# Edits to a minibinder against a Thermosynechococcus DUF4351 protein

The target was a DUF4351 domain-containing protein from Thermosynechococcus.

Target sequence (possibly a single domain): AREEGLQQGLQQGLQQGLQQGLQQGLQEGEVLVVLRLLRRRFGSVPRELEECIRHLSPNQIEALAEALLDFTDLEEVFAWLNRSA

Starting binder sequence: MSKEELKKEVRETLKEFRKETEEIAKKLLEEISSSKVPVKEIREILNKYGLGGNDNYPPPGIFVTFILELTASKLFKFLLKILNR

Predicted starting complex, target first:
């Protein structure tokens, strides 16, 4: 019974850690890809813009990745973010 | 391909990648979740996915890094190709 409790506790802890890592990693991965694409396309990304992008919801960051096809400069990114707010 | 078709393709690729990443995490979780897996075998499963330290259980943050690497490497190349066109 004690050994079953320790085994179950370990498995539950790893399960929770993996589930949290999946949620956080997918979010952070999508943000990093968008930021990397913006830097490649427009050079540097201002810290203010990066901070805004880091706080977008999953749906918003995915919509931004789709909208990137329309952008010709960074001001359009700021305008998009203001409309989405 | 029209701009709207490209936007739909970006959206579909993001969905497909998220689903693929979740499926990989689900397989790891299934291997860990066996009620009869001894602690030593859990370490071997984690090593199979590159998540095991030699003598340590992975900290929760290593799952974030694992998922982030999956997300960034595969999705970045696709979106870069789209933006360069």
């Amino acid at each position: 019974a004690r050994e079953e409790g320790l085994q179950q506790g370990l498995q539950q802890g790893l399960q929770q850690g993996l589930q949290q890592g999946l949620q956080q990693g997918l979010q952070e991965g999508e943000v990093l890809v968008v930021l990397r694409l913006l830097r490649r396309r427009f050079g540097s990304v201002p810290r203010e813009l990066e901070e805004c992008i880091r706080h977008l919801s999953p749906n918003q960051i995915e919509a931004l990745a789709e909208a990137l096809l329309d952008f010709t400069d960074l001001e359009e990114v700021f305008a998009w973010l203001n409309r989405s707010a | 391909m029209s701009k709207e078709e490209l936007k739909k393709e970006v959206r579909e690729t993001l969905k497909e990648f998220r689903k693929e990443t979740e499926e990989i995490a689900k397989k790891l979780l299934e291997e860990i979740s066996s009620s009869k897996v001894p602690v030593k075998e859990i370490r071997e499963i984690l090593n199979k996915y590159g998540l095991g330290g030699n003598d340590n259980y992975p900290p929760p943050g290593i799952f974030v890094t694992f998922i982030l690497e999956l997300t960034a490497s595969k999705l970045f190349k696709f979106l870069l190709k789209i933006l360069n066109r």

All structures and binding effects described here, however plausible, were computed rather than measured.

Candidate 1. The binder received p.Leu29Phe in helix 1, with p.Leu80Tyr and p.Leu83Asp in helix 3. The leucines had no assignable contacts, because the starting design could not be placed reliably on the target. Predicted affinity was classed as compromised, and the starting design was retained. The candidate's placement was also uncertain, leaving the decline unexplained.

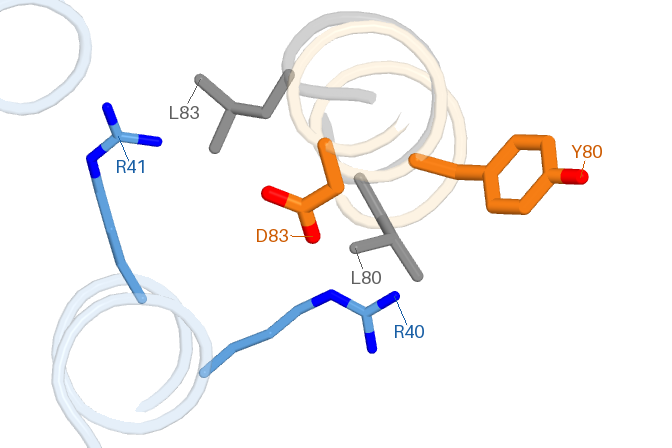
Edits p.Leu83Asp and p.Leu80Tyr with target Arg40 and Arg41, showing old side chains in gray, new ones in orange and target residues in blue. Only one of the repeated predictions is pictured each time, with dashes for its possible hydrogen bonds; a bond that most other predictions lack is treated as absent in the text.

Candidate 2. Edits p.Val10Ile and p.Leu14Phe in helix 1 and p.Leu80Asp in helix 3 replaced residues whose contacts were likewise unknown. When they were put into the binder, predicted affinity rose, and this became the best design so far. Ile10 lay against target Ala65, Glu66 and Leu69, and Phe14 against target Glu30, Val33, Glu62 and Ala65. Asp80 formed salt bridges with target Arg36 and Arg40. Larger nonpolar side chains and a complementary charge probably helped settle the binder, although their contributions could not be separated.

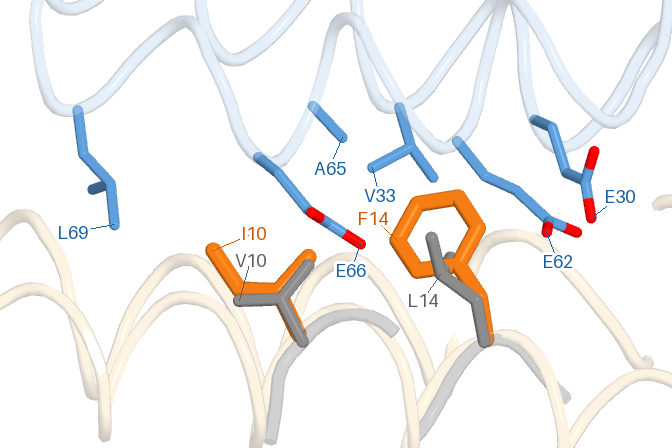
Edits p.Leu14Phe and p.Val10Ile with target Glu30, Val33, Glu62, Ala65, Glu66 and Leu69.

Candidate 3. Edit p.Pro60Leu altered a loop residue without a consistent partner, and p.Phe63Tyr a helix 3 ring touching target Leu14, Gly17 and Leu18. Under these edits, modelled binding was worse, and neither was kept. No reliable complex emerged. A hydroxyl may have suited that nonpolar patch poorly, or losing proline may have loosened the loop.

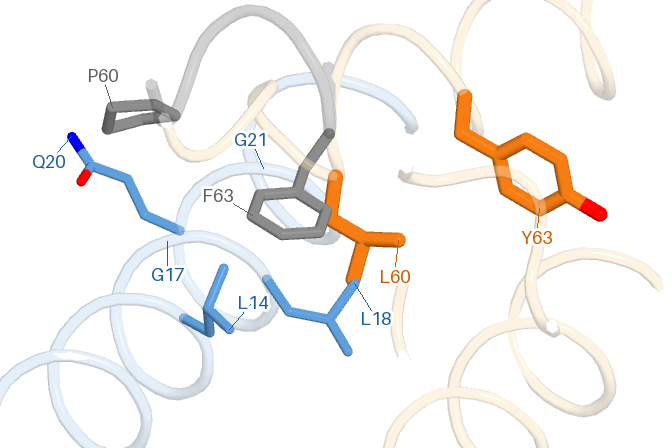
Edits p.Phe63Tyr and p.Pro60Leu with target Leu14, Gly17 and Leu18.

Candidate 4. Helix 3 received p.Leu75Met, p.Phe76Ile and p.Leu83Met. Leu75 had touched target Val33; Phe76, target Leu32, Val33 and Arg36; and Leu83, target Leu37. Predicted affinity was essentially unaltered, and the edits were not adopted. Met75 still met target Val33, Ile76 retained only target Arg36, and Met83 reached target Leu37 and Arg40. Keeping this face nonpolar apparently preserved enough packing.

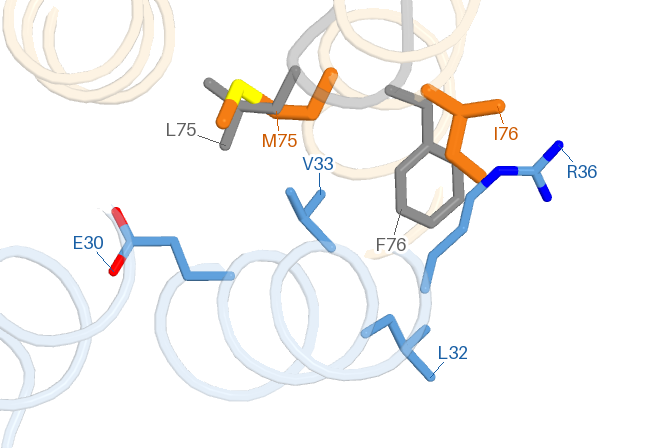
Edits p.Phe76Ile and p.Leu75Met with target Leu32, Val33 and Arg36.

Candidate 5. Edit p.Leu28Met changed a helix 1 contact with target Leu18, and p.Ile67Leu a helix 3 contact with target Leu22, Gly25 and Leu26. When both were introduced, predicted affinity fell, and they were discarded. The binder's position became uncertain. Both edits preserved hydrophobicity, suggesting that shape mattered at one or both sites.

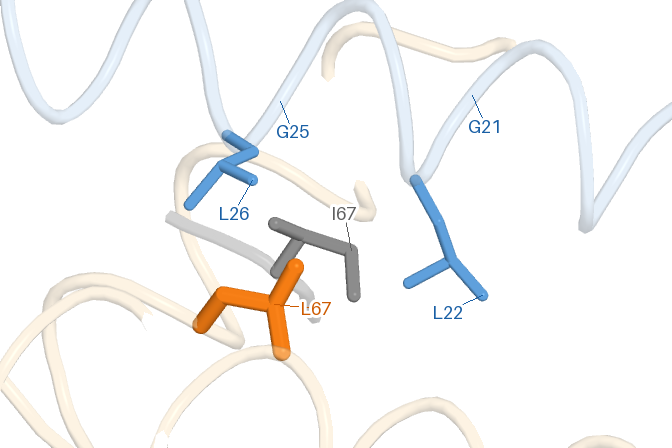
Edit p.Ile67Leu with target Gly21, Leu22, Gly25 and Leu26.

Candidate 6. In helix 2, p.Val39Asp replaced a valine resting on target Gln7 and Leu10. Under this edit, computed binding was largely unaffected, and valine was retained. Asp39 only grazed target Gln7, and binder Ser34 lost its backbone hydrogen bond to target Gln11. These contacts near the target's N terminus probably contributed little.

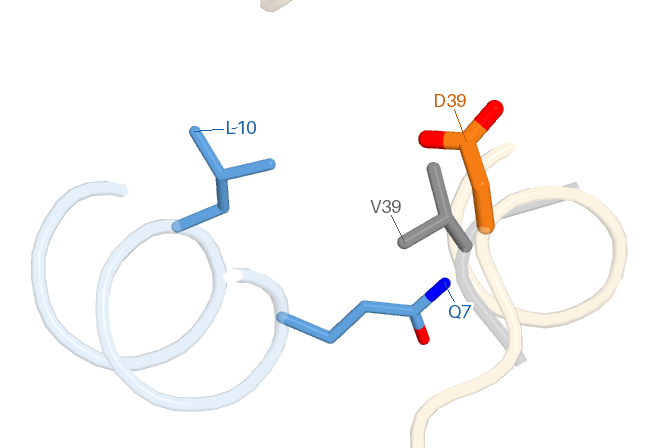
Edit p.Val39Asp with target Gln7 and Leu10.

Candidate 7. Helix 3 received p.Leu68Val and p.Ser73Glu. Leu68 had touched target Glu28, whereas Ser73 had no regular partner. Predicted affinity was classed as improved, making this the best design so far. Val68 sat against target Gly25, and Glu73 formed a salt bridge with target Arg36. Binder Arg11, Phe17 and Phe76 gained contacts with target Glu62, Glu30 and Leu37, respectively, while some contacts with target Gln11 and Gly17 disappeared. The added charge pair, a closer fit of valine against glycine, or both could have been responsible.

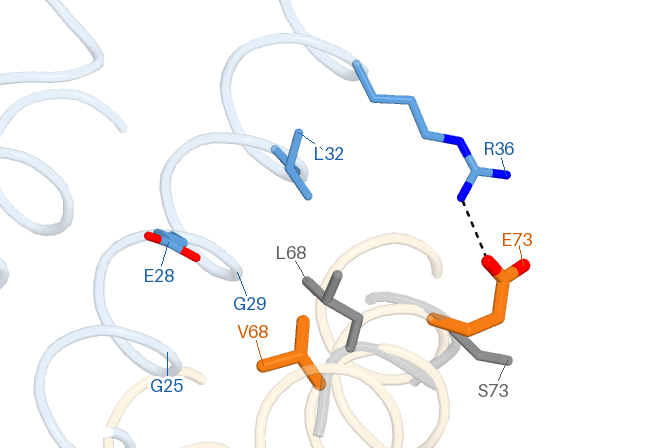
Edits p.Leu68Val and p.Ser73Glu with target Gly25, Glu28 and Arg36.

Candidate 8. Edit p.Ile32Gly in helix 1 accompanied p.Asp80Glu in helix 3. Ile32 had touched target Gln11 and Leu14, with a backbone hydrogen bond to the former, and Asp80 had paired with target Arg40. With these edits in the binder, predicted affinity fell sharply, and both were dropped. No dependable arrangement remained. Glycine may have removed packing and destabilized the helix, or the longer acid may have fitted the salt bridge poorly.

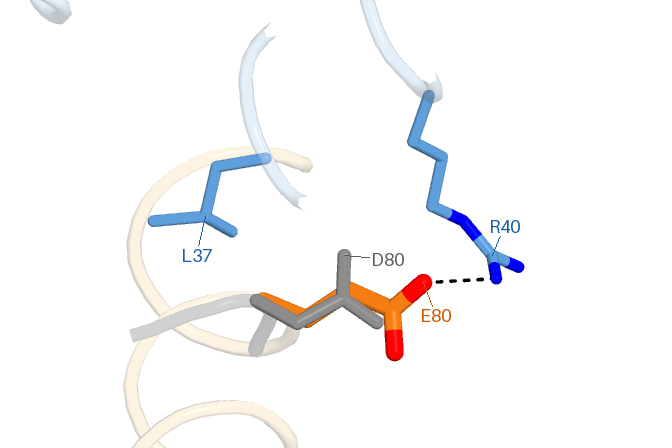
Edit p.Asp80Glu with target Leu37 and Arg40.

Candidate 9. Helix 3 received p.Phe76Val and p.Leu79Met. Phe76 had covered target Val33, Arg36 and Leu37, the last shared with binder Leu79. Under this pair, modelled binding was much worse, and neither was kept. New contacts could not be assigned. Valine's smaller size and low helix propensity, or methionine's flexibility, may have undermined the packing.

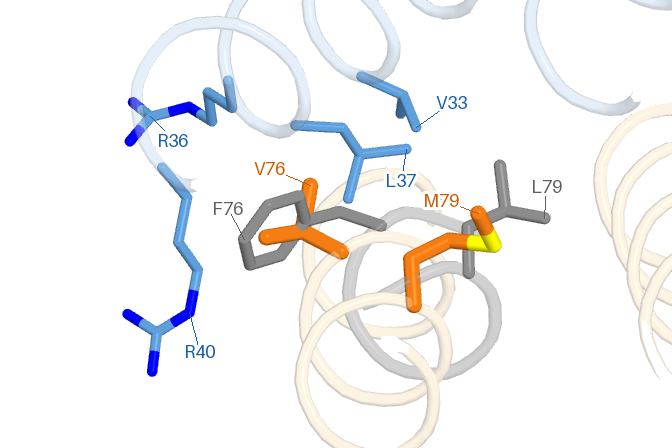
Edits p.Phe76Val and p.Leu79Met with target Val33, Arg36, Leu37 and Arg40.

Candidate 10. Edit p.Leu79Lys alone replaced the helix 3 leucine touching target Leu37. Predicted affinity was severely compromised, and leucine was retained. The binder could no longer be positioned reliably, probably because burying a charge against this nonpolar patch was costly.

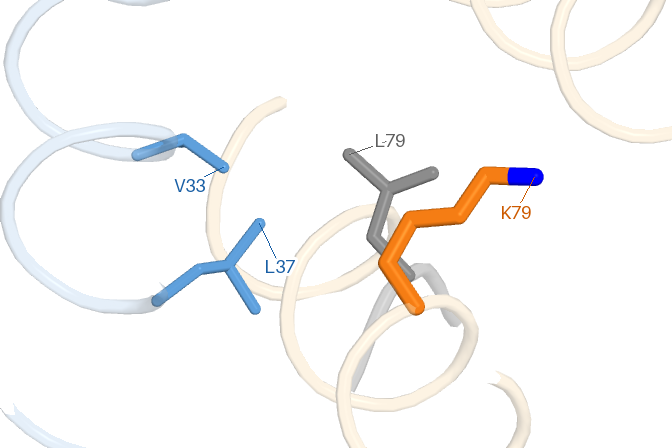
Edit p.Leu79Lys with target Val33 and Leu37.

Candidate 11. Helix 3 received p.Val64Ala, p.Phe76Ala and p.Leu79Tyr. Val64 had rested on target Gly21, and the other two on the patch around target Leu37. When these edits were introduced, predicted affinity fell, and none was adopted. Both alanines made only glancing contacts, whereas Tyr79 lay against target Val33 and Leu37. Helix 1 also lost contacts. The alanines probably sacrificed packing, which tyrosine may have partly replaced.

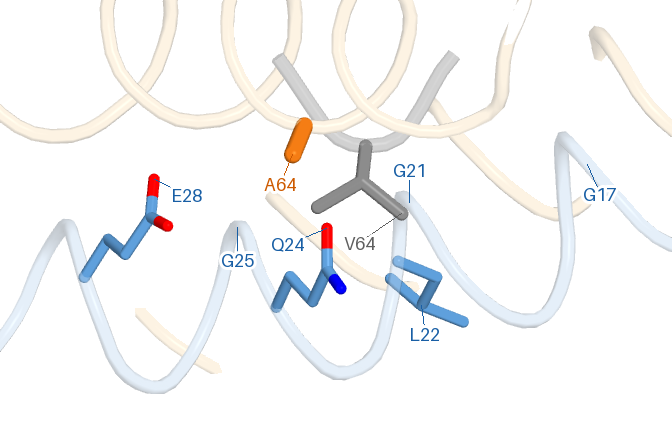
Edit p.Val64Ala with target Gly21, Gln24, Gly25 and Glu28.

Candidate 12. Edit p.Ile32Val shortened the helix 1 residue touching target Gln11 and Leu14, and p.Glu73Leu replaced the helix 3 partner of target Arg36. Under these edits, computed binding was worse, and both were discarded. Val32 kept the backbone hydrogen bond and touched target Leu14 and Leu18, but Leu73 found no lasting contact. The lost salt bridge was a plausible cause, although it was not tested alone.

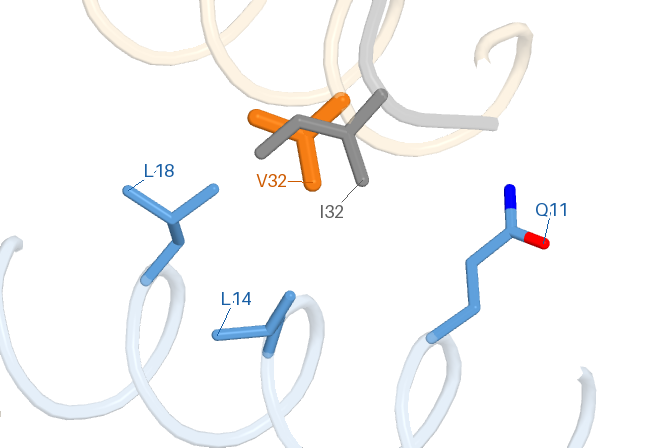
Edit p.Ile32Val with target Gln11, Leu14 and Leu18.

Candidate 13. In helix 2, p.Ile42Leu changed a residue touching target Leu10. Predicted affinity was classed as about unaltered, and isoleucine stayed. Leu42 made the same contact, although binder Ile32 lost its packing against target Gln11. Either isomer apparently supplied adequate nonpolar surface.

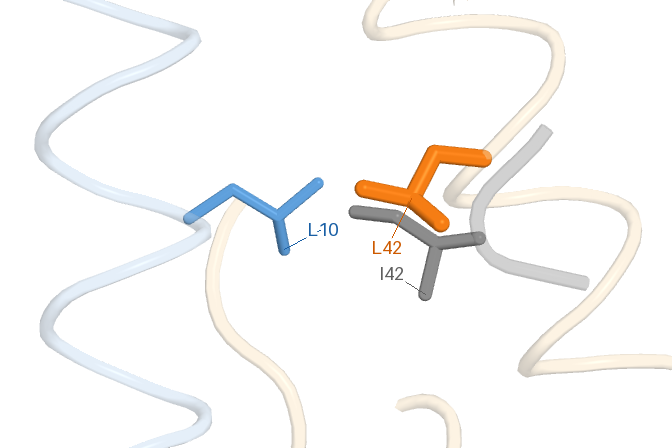
Edit p.Ile42Leu with target Leu10.

Candidate 14. At the end of helix 3, p.Leu83Glu replaced a leucine lying among target Leu37, Leu68 and Leu69. When it was put into the binder, predicted affinity fell steeply, and the edit was dropped. The modelled complex became unreliable. This leucine cluster probably could not compensate a carboxylate for its lost hydration.

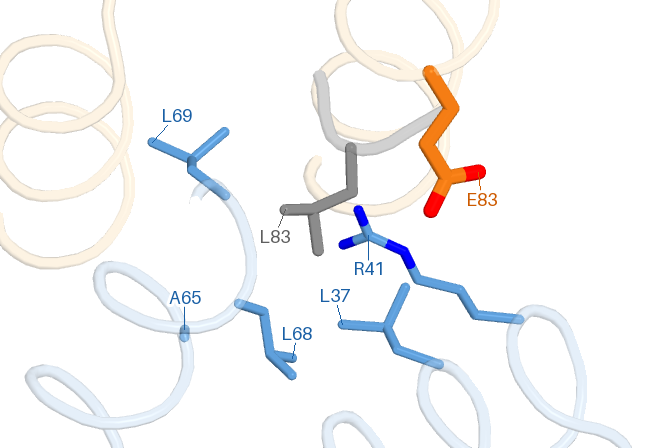
Edit p.Leu83Glu with target Leu37, Arg41, Leu68 and Leu69.

Candidate 15. Edit p.Ile42Val altered the helix 2 contact with target Leu10, and p.Leu83Lys the helix 3 contact with the target's leucine cluster. Under these edits, modelled binding was worse, and neither was kept. The binder shifted, bringing Val42 against target Leu14 and leaving Lys83 without a stable partner. Although valine may have contributed, the result fitted a nonpolar preference at binder position 83, where every candidate bearing a charge had fared worse and the one bearing methionine had held.

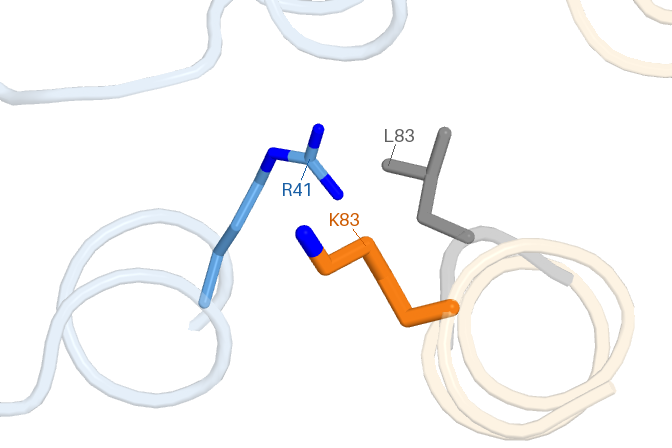
Edit p.Leu83Lys with target Arg41.

Candidate 16. Edit p.Lys7Leu in helix 1 accompanied p.Ala72Glu in helix 3. Lys7 had touched target Glu66 and Leu69 and formed a salt bridge with target Asp70, while Ala72 had brushed target Gly29 and Val33. Predicted affinity was heavily compromised, and both edits were discarded. No trustworthy placement was obtained. Losing a charge pair, crowding an acid into a small nonpolar site, or both may have been responsible.

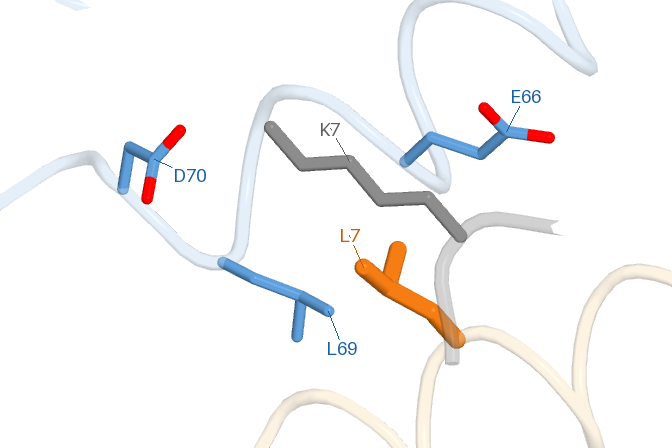
Edit p.Lys7Leu with target Glu66, Leu69 and Asp70.

Candidate 17. In the binder's C-terminal loop, p.Asn84Thr replaced a residue in marginal contact with target Arg40. When it was introduced, predicted affinity roughly held, and asparagine was retained. Thr84 made no persistent contact, suggesting that this position mattered little.

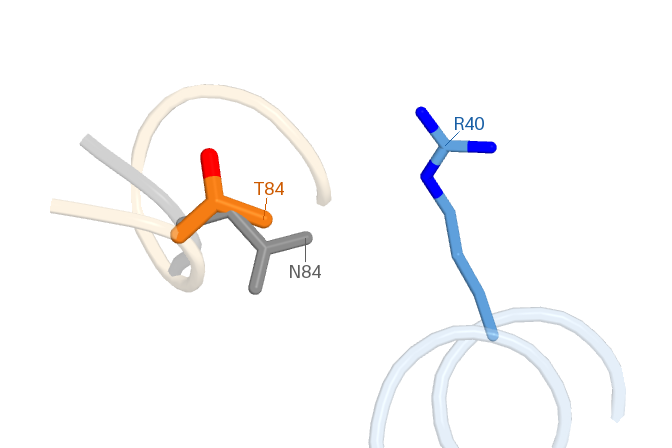
Edit p.Asn84Thr with target Arg40.

Candidate 18. In helix 1, p.Phe14Asn removed a ring lying against target Glu30, Ile61, Glu62 and Ala65. Under this edit, computed binding was worse, and phenylalanine stayed. Asn14 reached only target Glu62, and binder Leu6 and Arg11 lost contact with target Leu69 and Glu62, respectively. The small polar amide probably could not fill the space the ring had occupied.

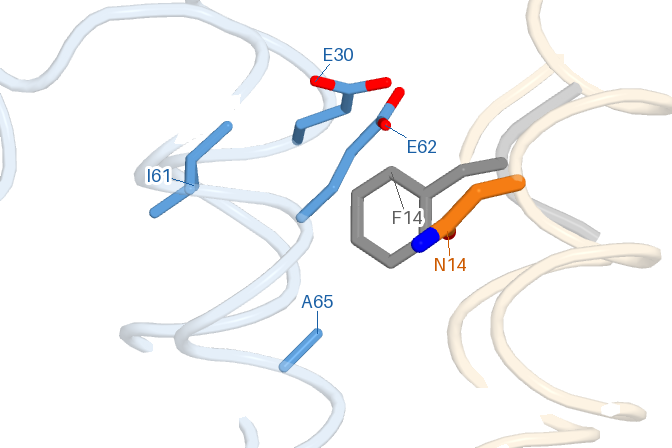
Edit p.Phe14Asn with target Glu30, Ile61, Glu62 and Ala65.

Candidate 19. Near the end of helix 1, p.Ser33Leu replaced a serine that scarcely reached target Gln15. Predicted affinity was greatly improved, and the edit was adopted. Leu33 lay against target Gln11, while binder Ile32 lost its contacts with target Gln11 and Leu14, including the hydrogen bond. Binder Arg18, Pro58 and Pro60 gained contacts with target Leu26, Gly17 and Leu18, respectively. Leucine's larger surface and higher helix propensity may have seated the binder better along the target.

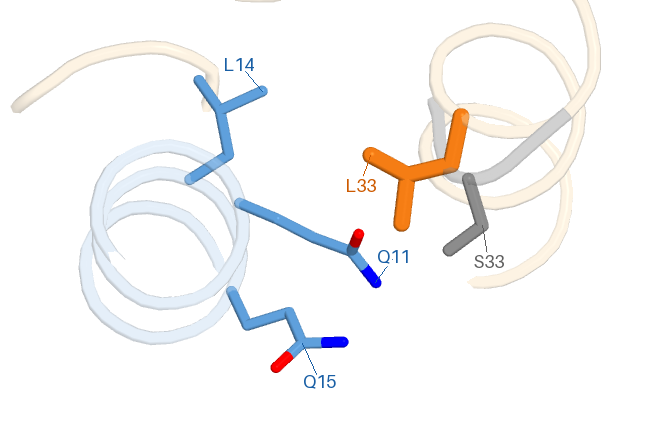
Edit p.Ser33Leu with target Gln11, Leu14 and Gln15.

Candidate 19 was the best design overall, with a confidently modelled interface and far better predicted binding than the start. It carried p.Val10Ile, p.Leu14Phe, p.Ser33Leu, p.Leu68Val, p.Ser73Glu and p.Leu80Asp.

Final binder sequence: MSKEELKKEIRETFKEFRKETEEIAKKLLEEILSSKVPVKEIREILNKYGLGGNDNYPPPGIFVTFIVELTAEKLFKFLDKILNR

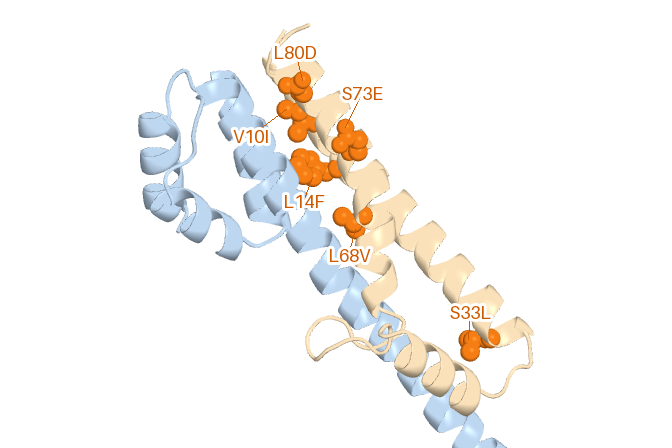
The final complex, with the target in pale blue, the binder in pale orange and side chains that differ from the start as orange spheres.

Overall, the predictions favored extended nonpolar packing along the target's helices, bordered by complementary charges. In binder helix 1, they favored a large hydrophobic residue such as phenylalanine at position 14, against target Glu62 and Ala65, and leucine at position 33, against target Gln11. In helix 3, they favored nonpolar side chains at positions 79 and 83, facing the cluster of target Leu37, Leu68 and Leu69. Single edits supported each of these preferences.

On the weaker evidence of combined edits, the predictions favored acids at binder positions 73 and 80, opposite target Arg36 and Arg40, together with binder Ile10, Val68 and a sizeable hydrophobic residue at position 76. Basic residues appeared to suit the target's acidic side, where binder Lys3, Arg11 and Arg18 formed salt bridges in the final model.

The predictions disfavored lysine at binder position 79, charge at 83 and a small polar residue at 14. Less certainly, they argued against glycine at 32, glutamate at 72, valine or alanine at 76, and loss of Lys7. The individual edits at positions 39, 42 and 84 made little predicted difference.